The target is the flagellar biosynthesis repressor FlbT from Microvirga.

Target sequence: MTAKMRFSLKAGERIFINGAVLTVSQKVTLSLLNDARFLLESHVLQLADATTPMRQLYFVVQALLINPREEEQGMIAFHKIYDALLVVISDETTKAQLKNVGDLVARKRTFEALKVIRKLFENVESQPASTSVVMPEKAA

Starting minibinder: MIDLEGYRFRRIRRVDDGIEEIIELEGNGVKLRLEKYRDGSSVLIVRTREAVWVRRFDSRDRVLSIRRYRN

In silico complex, binder last:
């Protein structure tokens, strides 16, 4: 049996897994052998981090992972922010990755979706000319 | 300390002001609010520390506008 995911936790670092919040007394390495709802403390979106539409997508998908009992409400919010994001993205590579996110969320592979979104907004932030895309309000 | 217990969606149904339904999500200082109106249109409001983002949708869920307002 091969690991689906391998990760390390520092002493005192928290992990969310399948509704439980755990901490460790010493540094450990864990292997996740099957799919689970899983979020490392280091990957939780912080207050200052929701500055861009892509990070806002991460915020909603993170909430879906943490609280699956409210999936109906979360999926409605997800599709709204996802659709708005697709309208403003012109880069075809980024669009393809967003479609992958949509497929992953639809298949309940929420942790994998978060990884894709995180890579997307980290790539954007490595480019100093990054700007927010705002469509003018014309129909109102 | 990270508060993982604070990530909750709320669904509120209202008949006032033409609003049919409100969905809210709050966590780590970010507040998302989706207002769905009886005419089928909707507004998604995301409040962050430095800005408010307002996204408007028509009754067929097409994006009409995306606005960012600095706090």
């Amino acid at each position: 049996m091969t690991a689906k995911m391998r990760f390390s936790l520092k002493a005192g670092e928290r992990i969310f897994i399948n509704g439980a919040v755990l901490t460790v007394s010493q540094k450990v390495t864990l292997s996740l052998l099957n799919d689970a709802r899983f979020l490392l403390e280091s990957h939780v979106l912080q207050l200052a981090d929701a500055t861009t539409p892509m990070r806002q997508l991460y915020f909603v998908v993170q909430a879906l992972l943490i609280n699956p009992r409210e999936e109906e409400q979360g999926m409605i919010a997800f599709h709204k922010i996802y659709d708005a994001l697709l309208v403003v993205i012109s880069d075809e590579t980024t669009k393809a990755q967003l479609k992958n996110v949509g497929d992953l969320v639809a298949r309940k592979r929420t942790f994998e979706a978060l990884k894709v979104i995180r890579k997307l907004f980290e790539n954007v932030e490595s480019q100093p000319a990054s700007t927010s895309v705002v469509m003018p309000e014309k129909a109102a | 300390m990270i508060d993982l217990e604070g990530y909750r969606f709320r669904r509120i149904r209202r008949v006032d002001d033409g609003i049919e339904e409100i969905i809210e999500l709050e966590g780590n200082g970010v507040k998302l609010r989706l207002e769905k109106y009886r005419d089928g249109s909707s507004v998604l409001i995301v409040r962050t520390r430095e800005a408010v983002w307002v996204r408007r949708f028509d009754s067929r869920d097409r994006v009409l506008s995306i606005r960012r307002y600095r706090n």

All structures and effects described here are computed predictions, not measurements, and real binding may differ.

## Mutant 1: I2V and V30I

The starting design is our first incumbent, the best design so far. Its loop residue I2 rests against target E41 and V44, and its V30, in strand 3, against target A50 and F59. I2V removes a carbon from the first, and V30I adds one to the second.

The mutant is a poorer predicted binder and is set aside. V2 keeps both partners and adds a backbone hydrogen bond to target R14, while I30 extends its reach to target L45 and L47. These gains do not explain the decline, and neither change can be singled out.

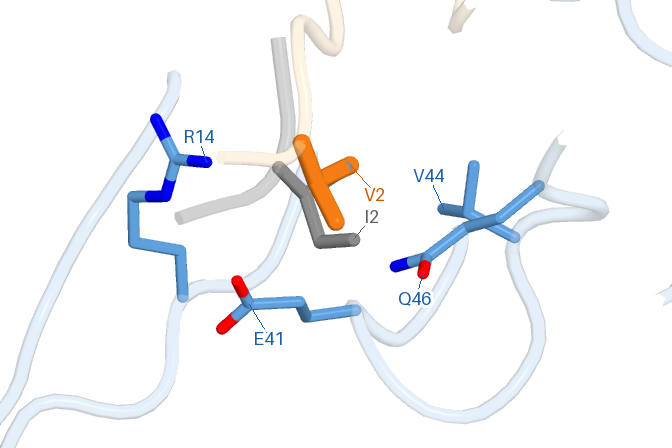
I2V beside target R14, E41, V44 and Q46, with the old side chain gray, the new one orange and target residues blue. In every panel, a dashed line is a polar contact in that particular model; the text counts only contacts that most of the models share.

## Mutant 2: E26A and F57E

Binder E26, in strand 2, only grazes target F59 and becomes alanine. Binder F57, in strand 5, lies against target K80 and A84 and becomes glutamate.

Predicted affinity decreases sharply, and the start remains the incumbent. The mutant cannot be placed reliably on the target. F57E is the likelier cause: although glutamate could pair with a lysine, it is a poor substitute for a ring covering an alanine methyl group and the lysine's hydrocarbon stem.

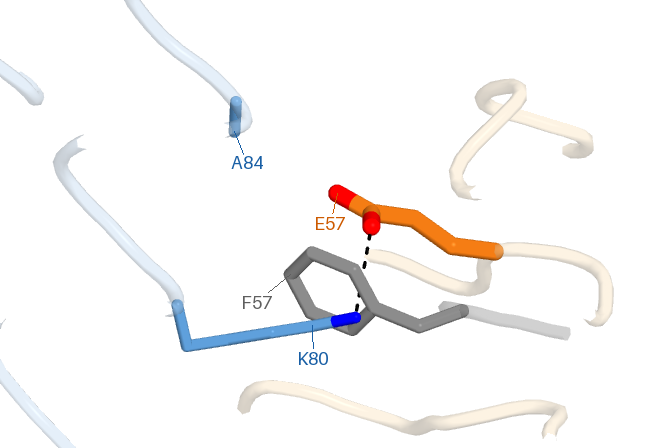
F57E with target K80 and A84.

## Mutant 3: R11S and G29L

R11S replaces a strand 1 arginine that forms a salt bridge with target E72 and leans on Q73. G29L adds a side chain at a loop position that just brushes target L47.

Together they are expected to reduce affinity, so neither is kept. S11 still touches Q73 but has no salt bridge, and L29 only skims target A48. Binder V30 gains target L47 and A48, while binder W53 loses target Q56. The missing charge pair is a plausible cause, though the loop may also need glycine's flexibility.

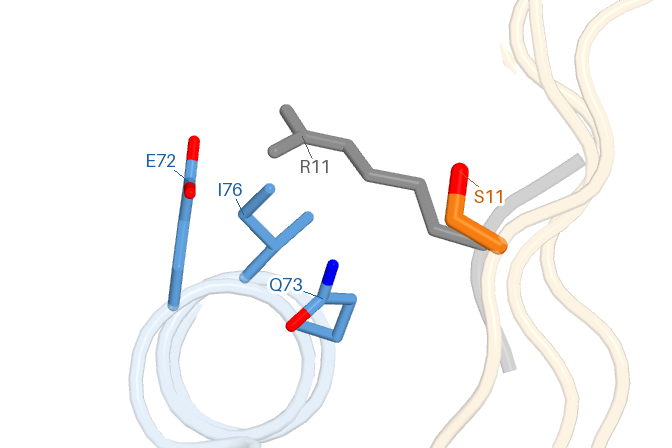
R11S with target E72, Q73 and I76.

## Mutant 4: I2V and R55Y

I2V again shortens the residue next to target E41 and V44. R55Y replaces a strand 5 arginine that hydrogen-bonds to target Q56 and touches A84.

Predicted affinity increases, and both changes enter the incumbent. Y55 keeps the arginine's contacts and adds target P53, and V2 again makes its backbone hydrogen bond to target R14. Binder I66 gains target V88, while binder L44 loses target K80. Tyrosine plausibly suits this helical surface by offering a ring to the proline while still bonding to the glutamine. Since I2V also occurs in the poorer mutant 1, R55Y is the likelier contributor, but it is not isolated.

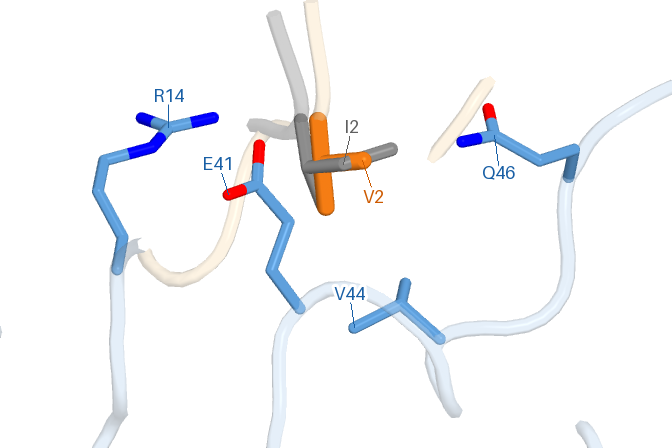
I2V with target R14, E41, V44 and Q46.

## Mutant 5: M1R and Y55N

Binder M1, which touches target R14, becomes arginine. Binder Y55, which spans target P53 and A84 and hydrogen-bonds to Q56, becomes asparagine.

This is a far poorer predicted binder, and it is dropped. No dependable model of the complex emerges. Asparagine may be too short to cover the tyrosine's patch, and R1 may repel target R14. Either or both could be responsible.

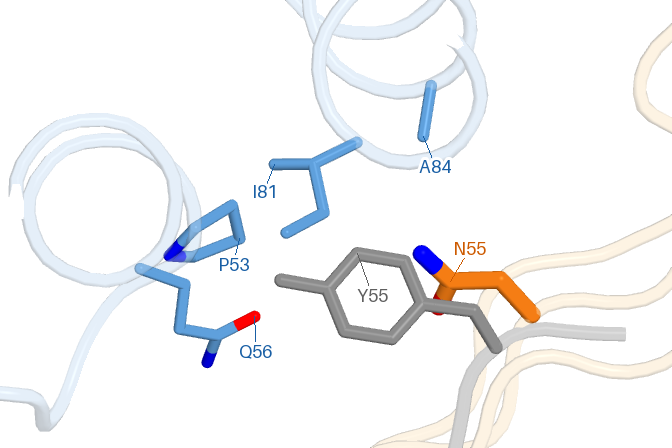
Y55N with target P53, Q56, I81 and A84.

## Mutant 6: G27M

G27M puts a long side chain on binder strand 2, where glycine makes only marginal contact with target F59.

This single change is expected to hurt greatly and is rejected. M27 does settle against F59, but the binder's N-terminal segment loosens: V2 loses its hydrogen bond to target R14, L4 loses target V44, and E5 loses target V21. Perhaps there is too little room here, so that added bulk disturbs contacts elsewhere.

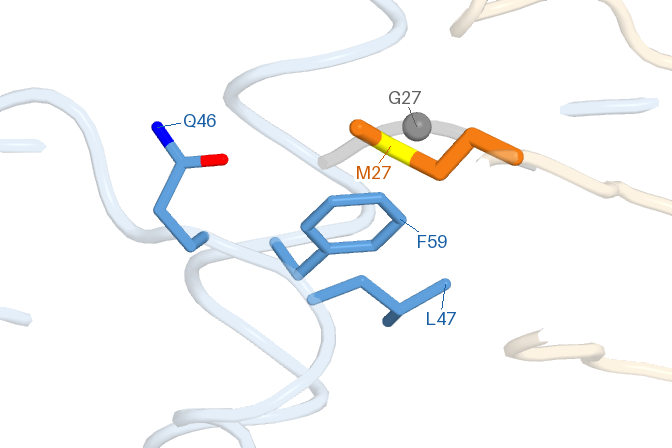
G27M with target Q46, L47 and F59.

## Mutant 7: F9Y and Y55A

F9Y adds a hydroxyl to a strand 1 residue that touches target A63, E70, Q73 and G74 and has a backbone hydrogen bond to E70. Y55A removes the ring that meets target P53, Q56 and A84.

A large decrease in predicted affinity follows, leaving the incumbent in place. The binder's position is too uncertain to assign contacts. As in mutant 5, losing Y55 accompanies a steep decline, which suggests that it matters, although both mutants carry a second change.

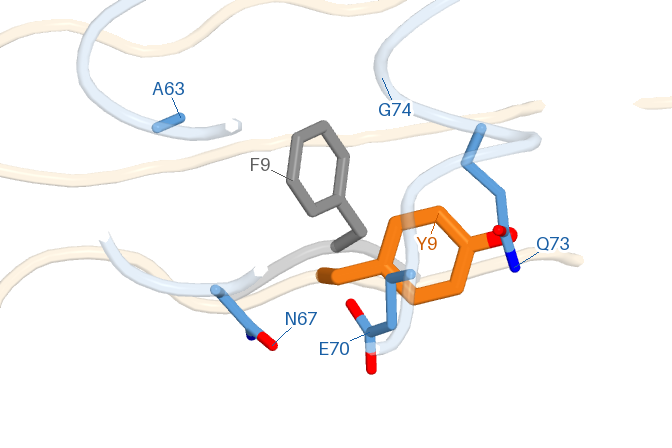
F9Y, laid onto the earlier design's pose, with target A63, N67, E70, Q73 and G74.

## Mutant 8: F9Q

F9Q alone exchanges the binder ring lying across target A63, E70, Q73 and G74 for a flexible amide.

The change is expected to reduce affinity and is not kept. Q9 touches only E70, without the backbone hydrogen bond, and binder E5 loses target V21. Glutamine seems to give up the ring's broad contact without making a polar interaction in return.

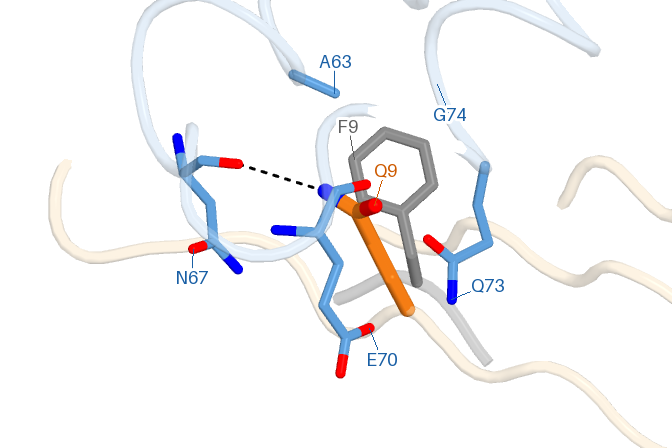
F9Q with target A63, N67, E70, Q73 and G74.

## Mutant 9: D3W and F9S

D3W places tryptophan at a binder loop position with no stable target contact. F9S puts a small hydroxyl side chain where the ring meets target A63, E70, Q73 and G74.

The pair is expected to enhance affinity, and this mutant becomes the incumbent. W3 lies against target R14, V21, E41 and V44. S9 contacts only E70, but keeps the backbone hydrogen bond and adds one from its side chain. Binder L4 trades target V21 for target I66, and binder V2 loses target R14 and V44.

Tryptophan probably buries nonpolar surface that aspartate cannot, while serine, unlike glutamine, may offset the lost ring with hydrogen bonds. Their separate contributions are unknown.

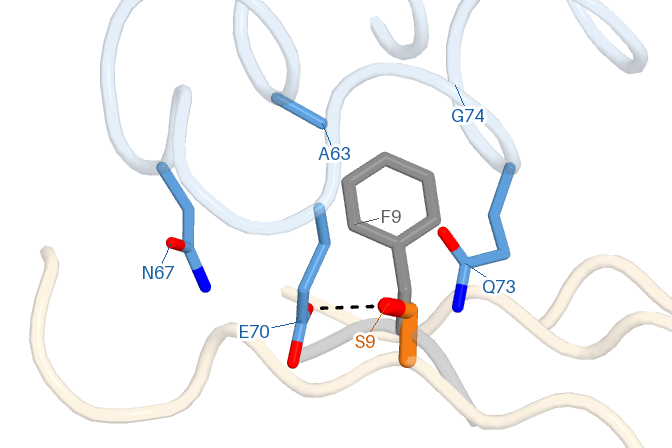
F9S with target A63, N67, E70, Q73 and G74.

## Mutant 10: R70K

R70K swaps one positive residue for another in binder strand 6, where the arginine has no lasting contact with the target.

Predicted affinity is essentially unchanged, and the incumbent keeps R70. K70 finds no regular partner either, so a neutral result is unsurprising.

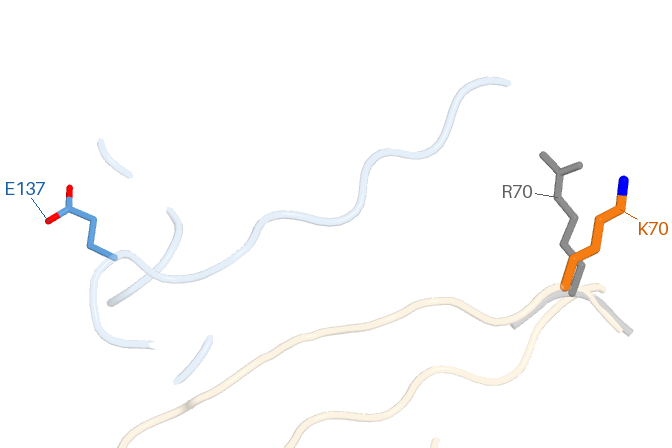
R70K with target E137.

## Mutant 11: N28W

In the incumbent, loop residue N28 shares a backbone-to-backbone hydrogen bond with target L47. N28W introduces a much larger, aromatic side chain.

It is expected neither to help nor to hurt, so N28 stays. W28 reaches target V44, F59, Q62, A63 and I66, while binder L4 gains target V21 and binder L32 gains target F59. However, binder Y7 loses target F59 and I66 and its hydrogen bond to Q62. The two rings apparently compete for one patch, so gains and losses may cancel.

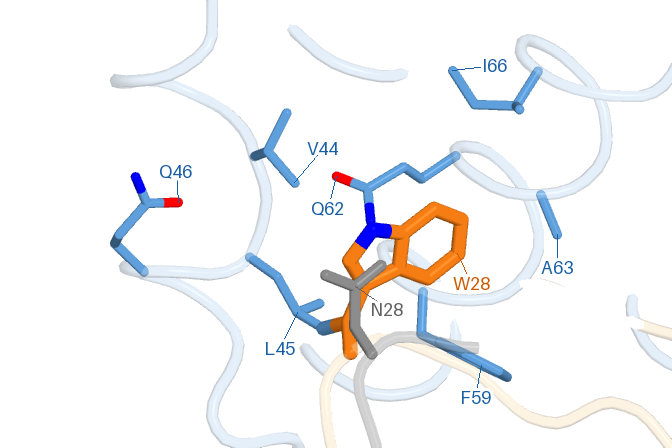
N28W with target V44, L45, Q46, F59, Q62, A63 and I66.

## Mutant 12: S9H and W53Y

S9H replaces the binder serine hydrogen-bonded to target E70. W53Y shrinks a strand 5 ring that covers target T51, T52, P53 and Q56.

The result is a much poorer predicted binder, and both changes are discarded. Without a trustworthy arrangement of the complex, the cause remains open. Histidine may not reproduce serine's bonding geometry, and tyrosine may cover too little of the surface around P53.

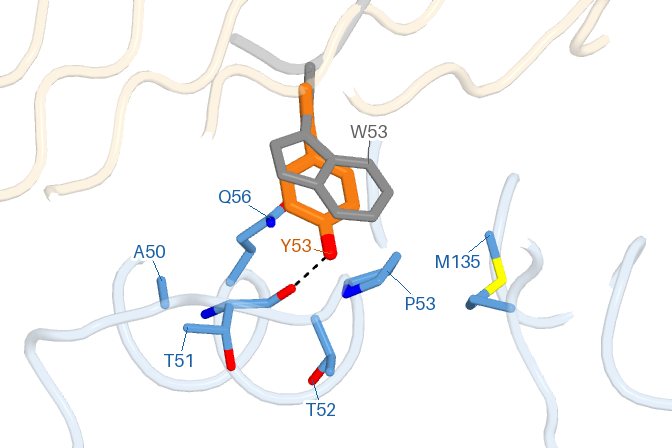
W53Y with target A50, T51, T52, P53, Q56 and M135.

## Mutant 13: R8K and R11V

Two arginines in binder strand 1 change. R8, which hardly reaches target E70, becomes lysine. R11, which pairs with target E72 and touches Q73, becomes valine.

Predicted affinity decreases, and the incumbent stands. K8 has no persistent contact, V11 keeps only Q73, and binder S9 loses its backbone hydrogen bond to E70. Together with mutant 3, this points to the E72 salt bridge as useful, though neither mutant changes R11 alone.

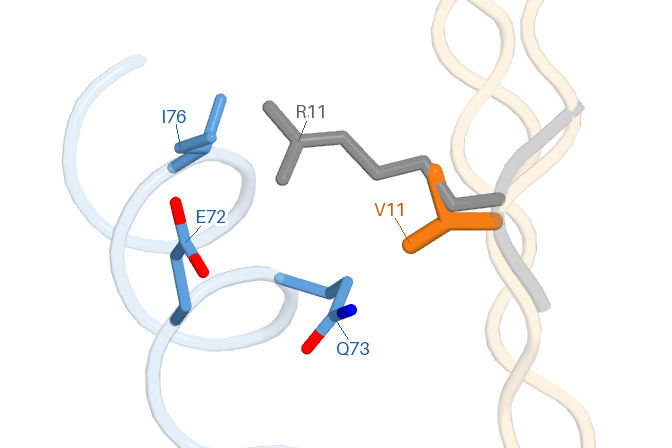
R11V with target E72, Q73 and I76.

## Mutant 14: L32T

Binder L32, in strand 3, sits against A77 on a target helix. L32T makes it shorter and more polar.

This is expected to reduce affinity substantially, so leucine stays. T32 touches target F59 instead of A77. Binder S9 also loses its backbone hydrogen bond to target E70, and binder I66 loses target V133. Leucine probably fills a nonpolar space that helps seat the binder's sheet, making it more important than its modest contact suggests.

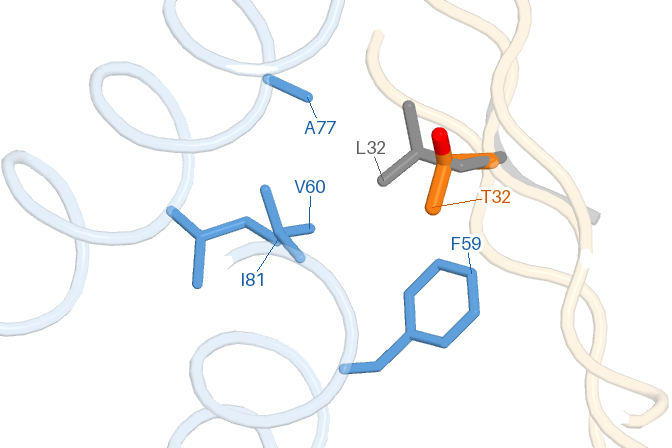
L32T with target F59, V60, A77 and I81.

## Mutant 15: V30I

V30I, now on its own, lengthens a strand 3 residue that touches target L47 and F59 in the incumbent.

The mutant is a better predicted binder and takes over as incumbent. I30 keeps both partners and adds target A50. Binder S9 gains target Q73, while binder W53 loses target T51 and binder I66 loses target V133. The extra carbon likely fills this hydrophobic patch more completely. The same change is part of the poorer mutant 1, so either I2V is costly in that setting or the benefit depends on the changes adopted since.

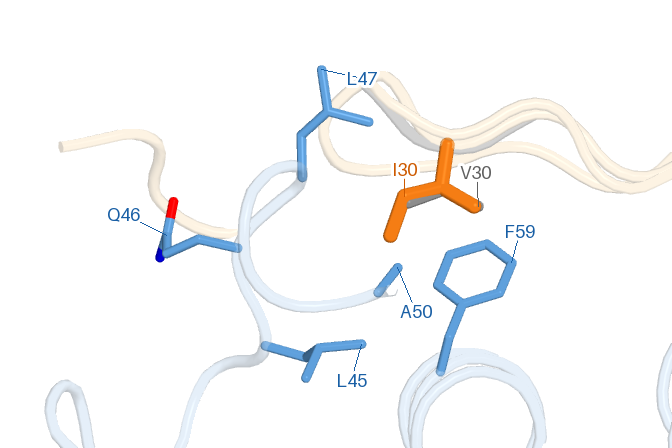
V30I with target L45, Q46, L47, A50 and F59.

## Mutant 16: E26F and S65M

E26F and S65M make two marginal binder positions hydrophobic. E26 has only glancing contact with target F59, as does S65, in strand 6, with target V133 and V134.

Predicted affinity stays about level, and neither change is adopted. F26 still only grazes F59, and M65 has no consistent partner. Binder L25 gains target Q73 but loses F59 and A63. Extra hydrophobic surface seems to offer little when the target does not bury it.

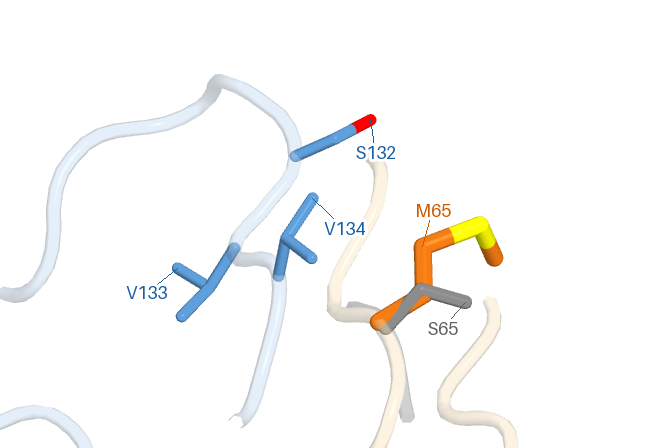
S65M with target S132, V133 and V134.

## The final design

The overall best is mutant 15, which carries I2V, D3W, F9S, V30I and R55Y. It is a far better predicted binder than the start, and its interface is modelled with confidence.

Final sequence: MVWLEGYRSRRIRRVDDGIEEIIELEGNGIKLRLEKYRDGSSVLIVRTREAVWVYRFDSRDRVLSIRRYRN

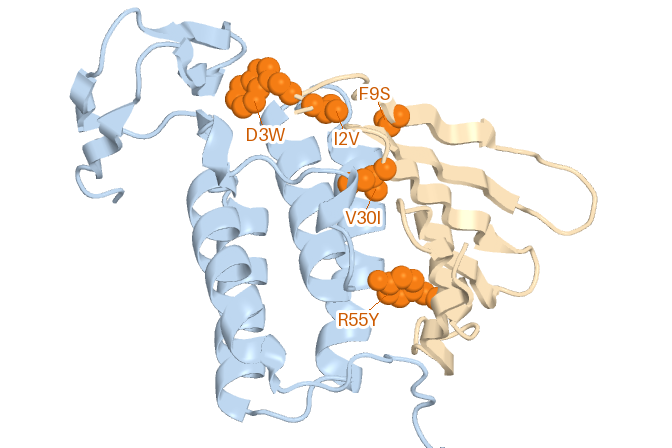
The whole final complex, with the target pale blue, the binder pale orange and side chains that differ from the start as orange spheres.

## What FlbT wants from a binder

The predictions favor a sheet that lays nonpolar side chains against the target's helices. Binder L25 meets target F59, V60 and A63, isoleucine at binder position 30 meets target L47, A50 and F59, and leucine at 32 meets target A77. Single changes support the choices at 30 and 32, and also glycine over methionine at 27.

Around this center they favor aromatic binder residues: W3 on the target patch around F16, V21 and V44, Y7 by target F59 and Q62, W53 and Y55 around target P53 and Q56, and F57 on target K80 and A84. Charged target residues have polar partners, with binder S9 bonding to E70, binder R11 and R13 to E72, and binder S42 and D61 to K80. These preferences rest on paired changes or modelled contacts and are less certain.

The predictions argue against bulk at binder position 27, a short polar residue at 32 and glutamine at 9. More tentatively, they argue against removing the charge at 11 or shrinking or removing the rings at 53, 55 and 57. Large side chains bring no expected gain where they scarcely reach the target or merely displace a neighbor.